# Side-chain mutations in a minibinder against a Halobacteriales DUF7344 protein

The target is a DUF7344 domain-containing protein from Halobacteriales, and the sequence used may be one domain of it.

Target sequence: MSNEHAPTGGEGTATDAPPSAVNGRSIDIDGLFEVLADRHRRRVLEYLGGTDDGVAAFSELVEHVAESDGDSTDDHGRVEVDLHHNHLPKLDDENLVEYDSRSKTVRYRAGPAVGEWVEFARSYESGRRRQ

Starting minibinder, 84 residues: SVRKKVRLLRHFLHFIPQLMIEIDPENRKWFKEQQKEHRKIMKEKDLKKKLRLQIRLAKKIYRFSKATGDKELARMVKKVLNMV

Predicted structure:
């Protein structure tokens, strides 16, 4: 059972449909907390916060998240699949990032209203919390 | 509405113990106990009772954060408590 991270039972039923009116739901606090409960999603947000323009290549995120796990080198493949199919779509759905799977580029998109909560989680995740 | 507040606290009370278990090994056991308590609360069918129990749990986490000197956690829990 050592390698059993069951994918969270997210409700990703509308996977391919581009909605015509998606803006205006960027600030759903309970959705934000759901996003922040997952360690890999927090590591993604932490990495983006360390870049100058909030932009990262998908491969950079895979490397960062896999290094943070500390389990094994075959975790890169699992992390890559999970980020592409689950975490980045989830972050995109909540308007925290913009994931362009064609260019393999991820951009931080959280507005100021949710940024406080993201910054809180990010500071703990980066290990900058002091006694 | 009660339903919206229950949903907010469900996610918040999932998020905080999960985070603290990962980053605070000294208090990990305590947060695991709160996680178990929240799972019990979520079995409650009466939404108003569920909300009261969730608020009680959030207040317990607030008091714990004050007692351990975790000012940022205390601040964030207080902000959520002000929303409900």
């Amino acid at each position: 059972m050592s390698n059993e991270h069951a994918p969270t039972g997210g409700e990703g039923t509308a996977t391919d449909a581009p909605p015509s009116a998606v803006n205006g739901r960027s600030i759903d606090i309970d959705g934000l907390f759901e996003v922040l409960a997952d360690r890999h999603r927090r590591r993604v947000l932490e990495y983006l916060g360390g870049t100058d323009d909030g932009v990262a290549a998908f491969s950079e995120l895979v490397e960062h998240v896999a290094e943070s796990d500390g389990d094994s080198t075959d975790d890169h493949g699992r992390v890559e699949v999970d980020l592409h199919h689950n975490h980045l779509p989830k972050l995109d759905d909540e308007n925290l990032v913009e994931y362009d799977s064609r260019s393999k580029t991820v951009r931080y998109r959280a507005g100021p209203a949710v940024g406080e909560w993201v910054e809180f989680a990010r500071s703990y995740e980066s290990g900058r919390r002091r006694q | 509405s009660v339903r919206k507040k229950v949903r907010l606290l469900r996610h918040f009370l999932h998020f905080i113990p999960q985070l603290m278990i990962e980053i605070d090994p000294e208090n990990r056991k305590w947060f695991k106990e709160q996680q178990k308590e929240h799972r019990k609360i979520m079995k409650e069918k009466d939404l108003k009772k569920k909300l009261r129990l969730q608020i009680r749990l959030a207040k317990k986490i607030y008091r714990f954060s004050k007692a351990t000197g975790d000012k940022e956690l205390a601040r964030m829990v207080k902000k959520v408590l002000n929303m409900v």

The site is mostly helical. Target residues I29, F33, L36, A37, W117, F120, A121 and Y124 form a hydrophobic surface, accompanied by the charged D30, E34, R42, E116 and E125. The binder meets it mainly through helices 1 and 4.

All structures and changes in binding described here are computed by a model, and none is measured. Each step is made from and compared with the reference, the best design up to that point. Mutations are always in the binder.

## Step 1: L19F

Binder L19, in helix 1, packs against target R42, F120 and Y124. Replacing it with phenylalanine is predicted to be harmful, and the starting design remains the reference.

F19 keeps those partners and adds target A121 and E125. Elsewhere, binder Q18 hydrogen-bonds to the backbone of target A37, the backbone of binder L73 bonds to target Y124, and binder M83 reaches target I29. These gains do not explain the result, although the rigid ring may fit less comfortably than leucine.

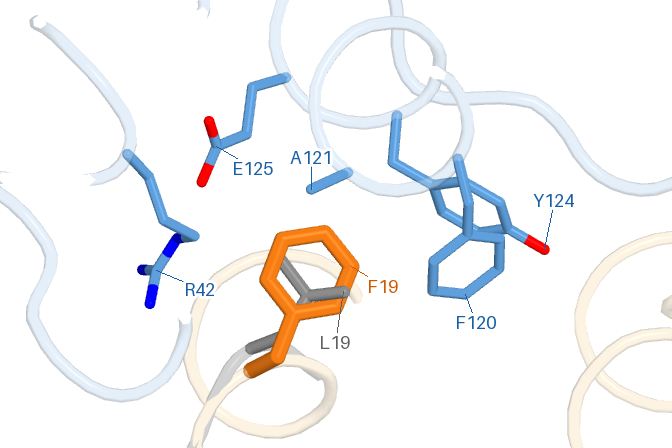
L19F beside target R42, F120, A121, Y124 and E125, with the old side chain in gray, the new one in orange and target residues in blue. Throughout, dashed lines are the polar contacts of just the one model drawn; the description keeps to bonds found in a majority of the models.

## Step 2: L8K and E72R

Binder L8, in helix 1, lies against target I29, D30 and F33, while binder E72, in helix 4, touches target F120. The pair of mutations is predicted to be very harmful and is discarded.

The model finds no reliable placement for this variant. Lysine could pair with D30, but it also brings a charge to the nonpolar I29 and F33. That is a plausible cost, though it cannot be separated from the charge reversal at binder position 72.

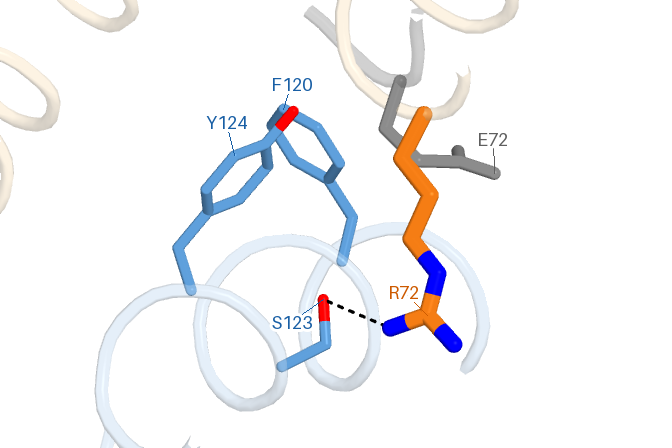
E72R with target F120, S123 and Y124.

## Step 3: F15E and M76F

Binder F15, in helix 1, contacts target F33, L36, A37, F120 and A121. Binder M76, in helix 4, rests on target E116, W117 and F120. Changing both is predicted to be severely harmful, so the reference stands.

No dependable complex emerges. A glutamate at position 15 would have to shed water among hydrophobic groups, which is usually costly. Phenylalanine at position 76 may also lack the flexibility that lets methionine fit against aromatic rings.

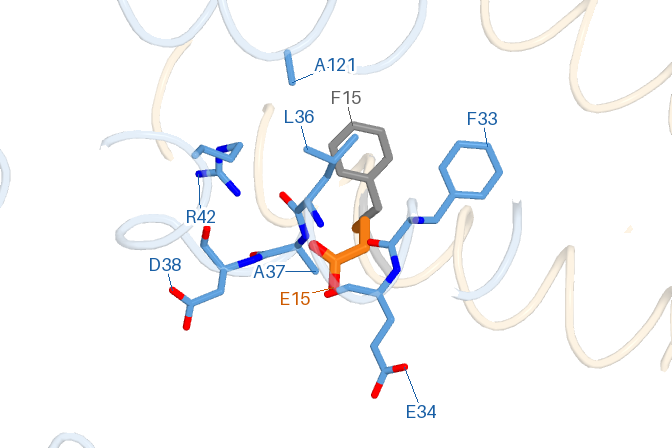
F15E, laid onto the earlier design's pose, with target F33, L36, A37, R42 and A121.

## Step 4: R7Y and M76E

Binder R7, in helix 1, forms a salt bridge with target D30, and binder M76 covers target E116, W117 and F120. This combination is predicted to be strongly harmful and is not kept.

How the variant would sit is uncertain. Tyrosine cannot replace the salt bridge, and E76 would put a negative charge near both the aromatic rings and the acidic E116. Either could account for the loss.

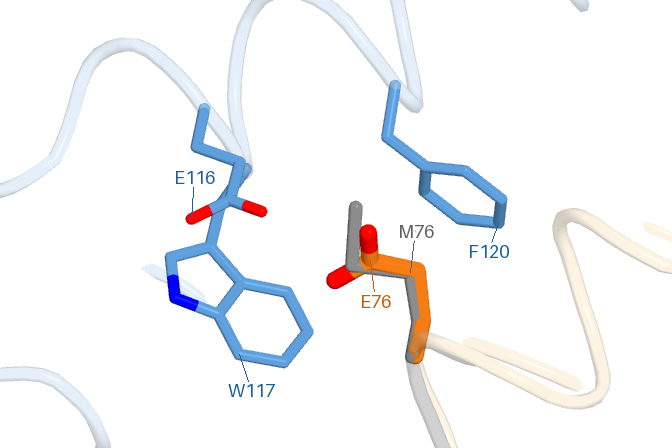
M76E, placed on the earlier design's pose, with target E116, W117 and F120.

## Step 5: F15V

Here the only mutation is at binder F15, whose ring spans the target surface from F33 and L36 to F120 and A121. Valine is predicted to be very harmful, leaving the reference unchanged.

This mutation alone is enough to leave the model unsure of the binding mode. Valine is nonpolar but short, and its β-branching suits a helix poorly. The position probably needs bulk and reach as well as hydrophobicity.

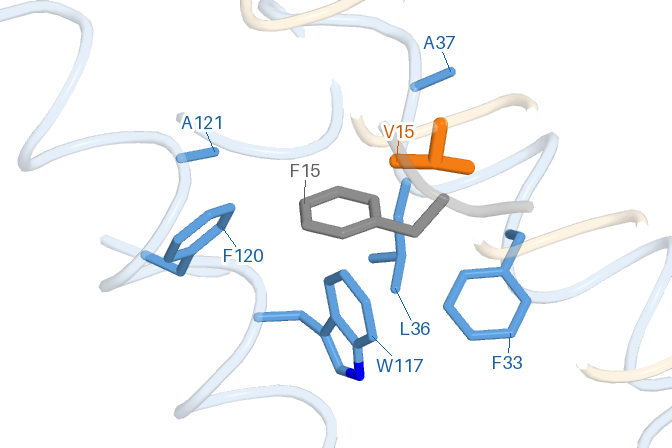
F15V with target F33, L36, A37, W117, F120 and A121.

## Step 6: L19D and M76E

Binder L19 touches target R42, F120 and Y124, and binder M76 shares F120 while also meeting target E116 and W117. Making both acidic is predicted to be highly harmful, and the variant is dropped.

The binder can no longer be positioned with confidence. Although D19 might pair with R42, both mutations replace nonpolar cover on F120 with a carboxylate. Their separate costs are unknown.

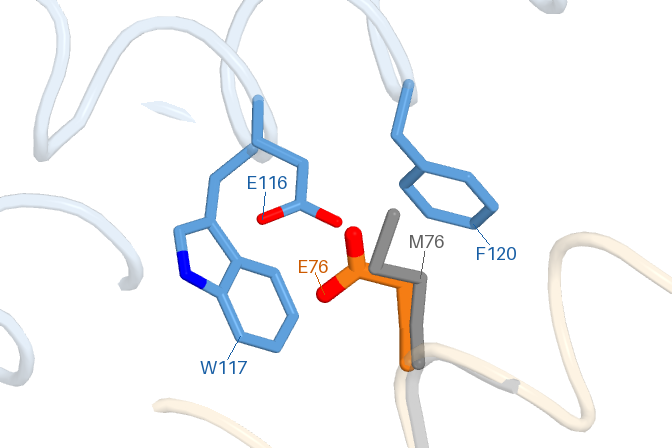
M76E, overlaid on the earlier design's pose, beside target E116, W117 and F120.

## Step 7: E22R and D24S

Binder E22, in helix 1, touches target R39 and forms a salt bridge with R42, but also lies near the like-charged E125. Binder D24 is in a loop and has no consistent target contact. Together the mutations are predicted to be very harmful, and neither is retained.

The model gives no trustworthy arrangement. Arginine might suit E125, but repulsion from R39 and R42 could outweigh that. An effect of S24 on the binder's loop cannot be excluded.

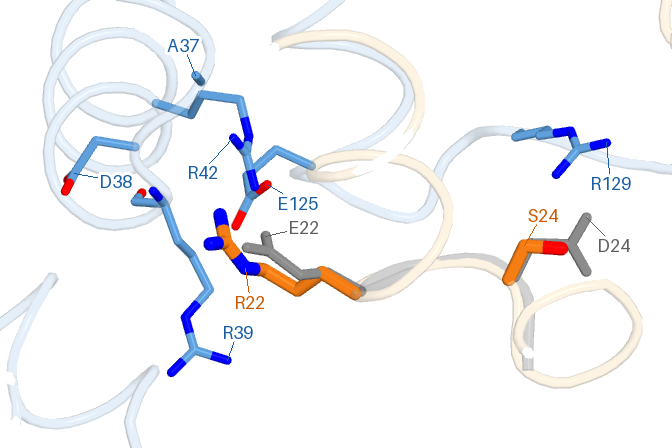
E22R and D24S, laid onto the earlier design's pose, with target R39, R42, E125 and R129.

## Step 8: L8I and K79R

Binder L8 packs against target I29, D30 and F33. Binder K79, in helix 4, touches target W117 and forms a salt bridge with E116. These conservative mutations are predicted to be harmful, so the reference stays.

R79 preserves the lysine's contacts, whereas I8 reaches only I29. Binder F15 also loses target A37, while binder D24 gains a salt bridge with target R128. The thinner packing at position 8 is the likelier cause, suggesting that leucine's shape matters there.

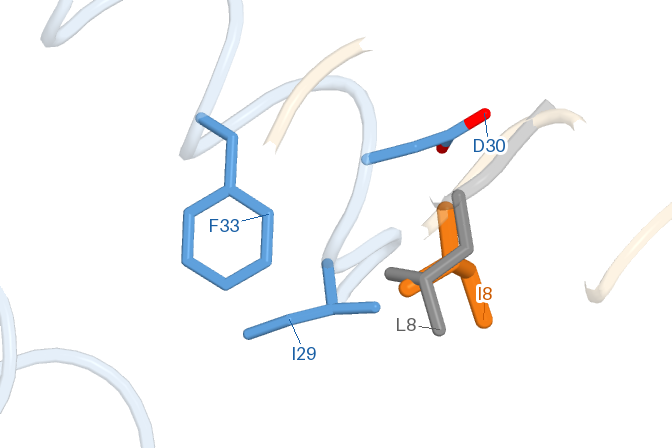
L8I with target I29, D30 and F33.

## Step 9: D24V and M76E

Binder D24 has no stable partner on the target, while binder M76 lies on target E116, W117 and F120. The double mutant is predicted to be severely harmful and is set aside.

Again the placement is unresolved. Every variant carrying M76E has behaved this way, which points to a poor match between glutamate and this aromatic, acidic patch. It has always had a companion mutation, however, so the case is circumstantial.

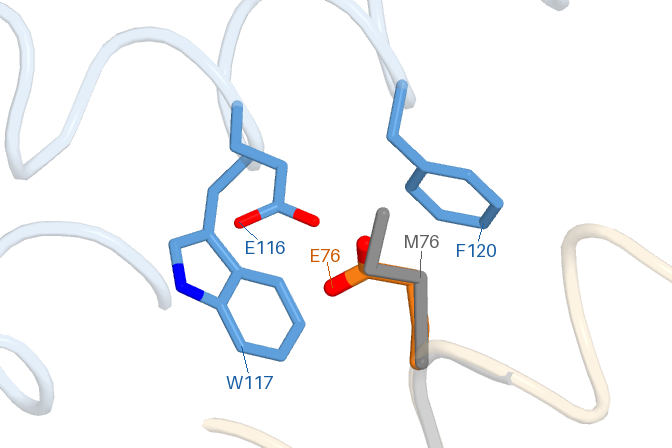
M76E, superimposed on the earlier design's pose, with target E116, W117 and F120.

## Step 10: F15V and L73F

Binder F15 and binder L73, in helix 4, both pack against target F120, with F15 extending to F33, L36, A37 and A121. Shrinking the first and enlarging the second is predicted to be very harmful, and the reference holds.

No convincing complex forms in the model. F15V did the same alone, so this shows only that a ring at position 73 does not compensate.

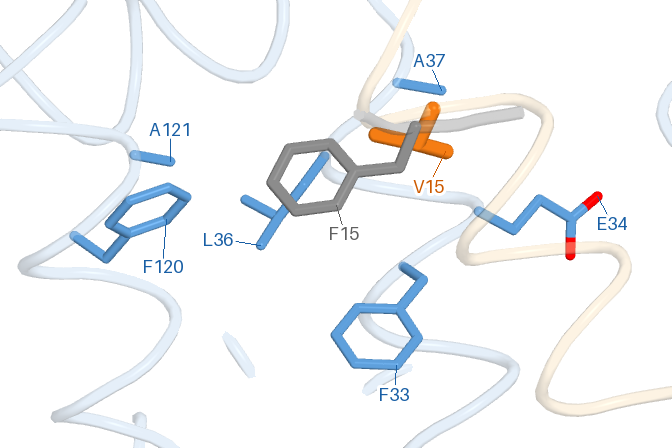
F15V, laid onto the earlier design's pose, with target F33, L36, A37, F120 and A121.

## Step 11: H11Y and L73V

Binder H11, in helix 1, contacts target D30, F33 and E34 and hydrogen-bonds to the D30 backbone. Binder L73 touches target F120. The pair is predicted to be strongly harmful and is not carried forward.

Y11 keeps D30 and E34 but loses F33 and the hydrogen bond, while V73 trades F120 for target Y124. Binder D24 and D70 gain salt bridges with target R128. These apparently do not offset the weaker packing on the target's phenylalanines.

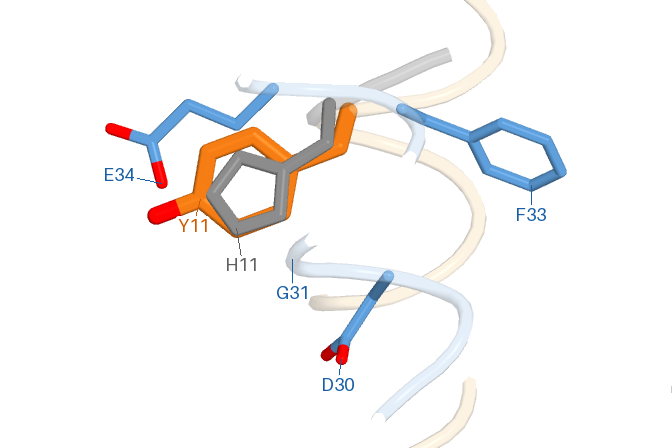
H11Y with target D30, G31, F33 and E34.

## Step 12: I23N and A67K

Binder I23, in helix 1, rests on target Y124, and binder A67, in helix 3, makes no lasting target contact. This pair is predicted to be helpful and becomes the reference.

N23 touches both Y124 and target E125, while K67 remains without a partner. Binder F15 gains target W117, binder L19 exchanges target R42 for A121, and the backbone of binder L73 hydrogen-bonds to Y124. Binder K79 loses target W117. A polar amide may suit the edge near E125 better than isoleucine, but K67 could contribute indirectly.

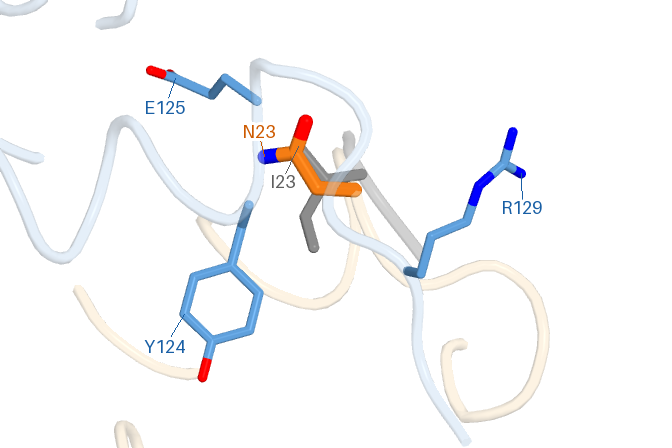
I23N with target Y124, E125 and R129.

## Step 13: E22H and L73V

In the new reference, binder E22 pairs with target R42 and stays close to E125. Binder L73 packs on target F120, with its backbone bonded to Y124. Mutating both is predicted to be harmless but brings no clear gain, so the reference is unchanged.

The binder shifts, with H22 touching target R39 and V73 meeting F120 and Y124. Binder L19 regains target R42, while binder F15 loses target W117 and binder N23 loses target E125. The salt bridge at position 22 therefore seems dispensable. Tolerance of V73 also casts suspicion on H11Y in step 11, although the backgrounds differ.

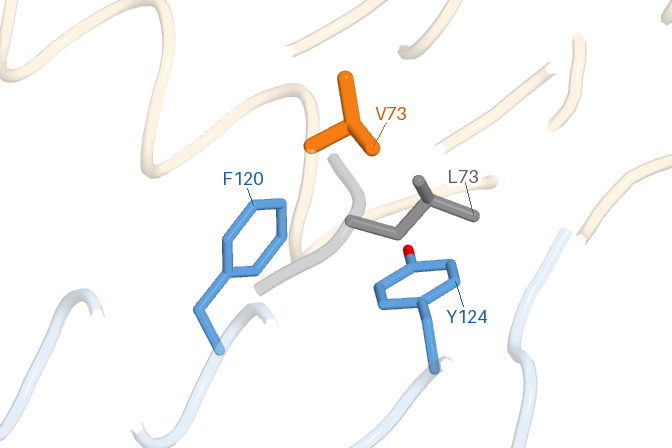
L73V with target F120 and Y124.

## Step 14: D24K and T68I

Neither binder D24 nor binder T68, in helix 3, contacts the target consistently. The mutations are predicted to be neutral overall and are not adopted.

K24 reaches target Y124, while I68 finds no partner. These positions appear peripheral enough to accept quite different chemistry.

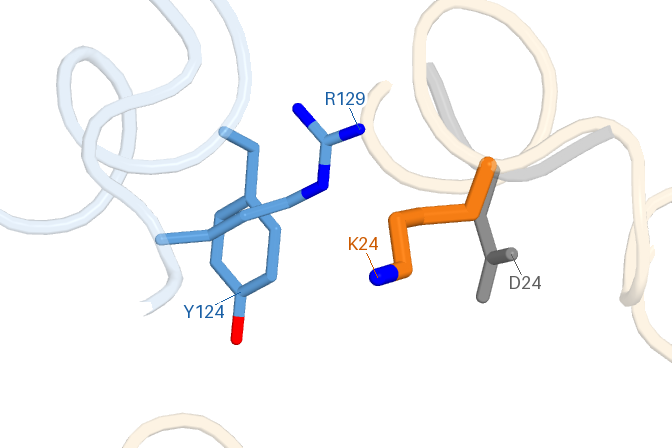
D24K, with the old binder laid onto the new pose, beside target Y124 and R129.

## Step 15: E22Q and L73M

Binder E22 sits between the attraction of target R42 and the repulsion of E125, and binder L73 packs against target F120. The combination is predicted to be helpful, and both mutations enter the reference.

The binder settles into a shifted position. Q22 only grazes R42, while M73 packs on both F120 and target Y124 and keeps the backbone hydrogen bond. Binder Q18 gains a bond to the backbone of target A37. Glutamine may relieve repulsion and methionine may fit the rings better, but the credit cannot be divided.

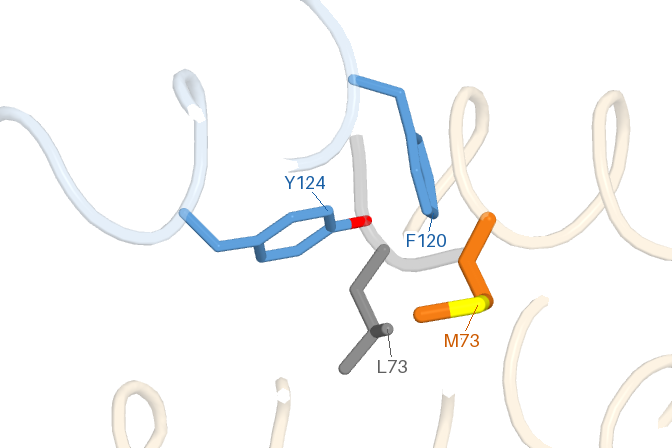
L73M with target F120 and Y124.

## Step 16: E72Y

Binder E72, in helix 4, touches only target F120. Tyrosine here is predicted to be helpful and is carried forward.

Y72 packs against F120 and target S123 and hydrogen-bonds to the F120 backbone. As the sole mutation, it accounts for the gain. Its ring probably covers this surface better than glutamate does, and it removes a negative charge near target E116 and E119.

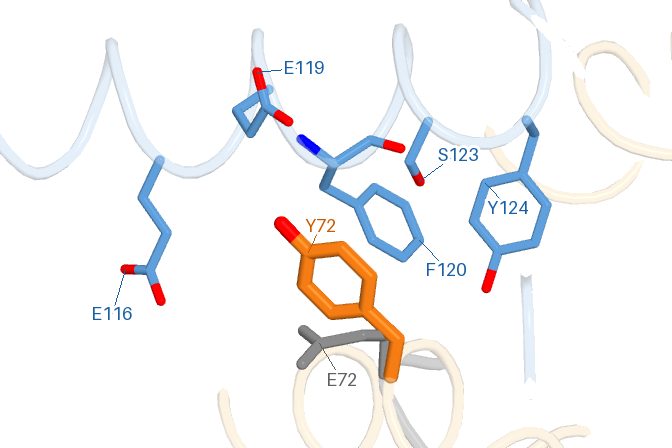
E72Y with target E116, E119, F120, S123 and Y124.

## The resulting design

The best design carries E22Q, I23N, A67K, E72Y and L73M. It is predicted to bind far better than the starting design, and its interface is modelled with confidence.

Final sequence: SVRKKVRLLRHFLHFIPQLMIQNDPENRKWFKEQQKEHRKIMKEKDLKKKLRLQIRLAKKIYRFSKKTGDKYMARMVKKVLNMV

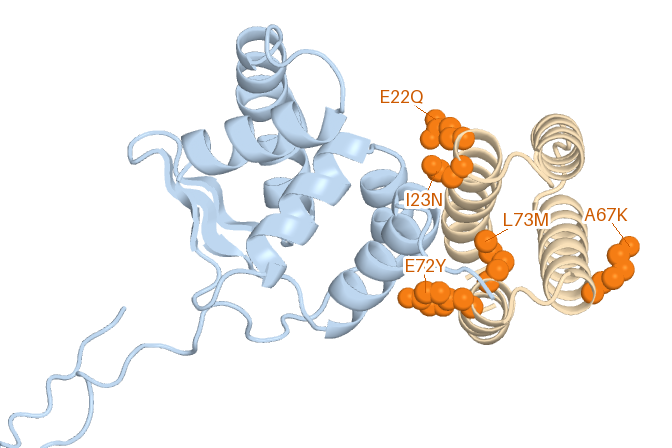
The whole final complex, with the target in pale blue, the binder in pale orange and side chains that differ from the start as orange spheres.

## What the predictions favor at this site

The predictions favor well-fitted nonpolar cover over target F33, W117, F120 and Y124. Binder F15 is central and appears to need a large hydrophobic side chain, with leucines at positions 8 and 19 on either side. Binder H11, F12, I16 and M20 complete this face of helix 1. On helix 4, the favored residues are tyrosine at 72 and flexible methionines at 73 and 76, all against target F120, with binder V80 against target F33 and W117.

At the rim, the best design keeps salt bridges from binder R7 to target D30 and from binder K79 to target E116, along with a hydrogen bond from binder D70 to target Y124. Neutral amides occupy binder positions 22 and 23, near target R42 and E125, though each arrived with a second mutation.

The predictions argue against shrinking F15 or placing phenylalanine at 19. On the weaker evidence of paired mutations, they also disfavor charges at 8, 15, 19 and 76, isoleucine at 8, tyrosine at 11 and arginine at 22. Additional contacts alone do not ensure better predicted binding.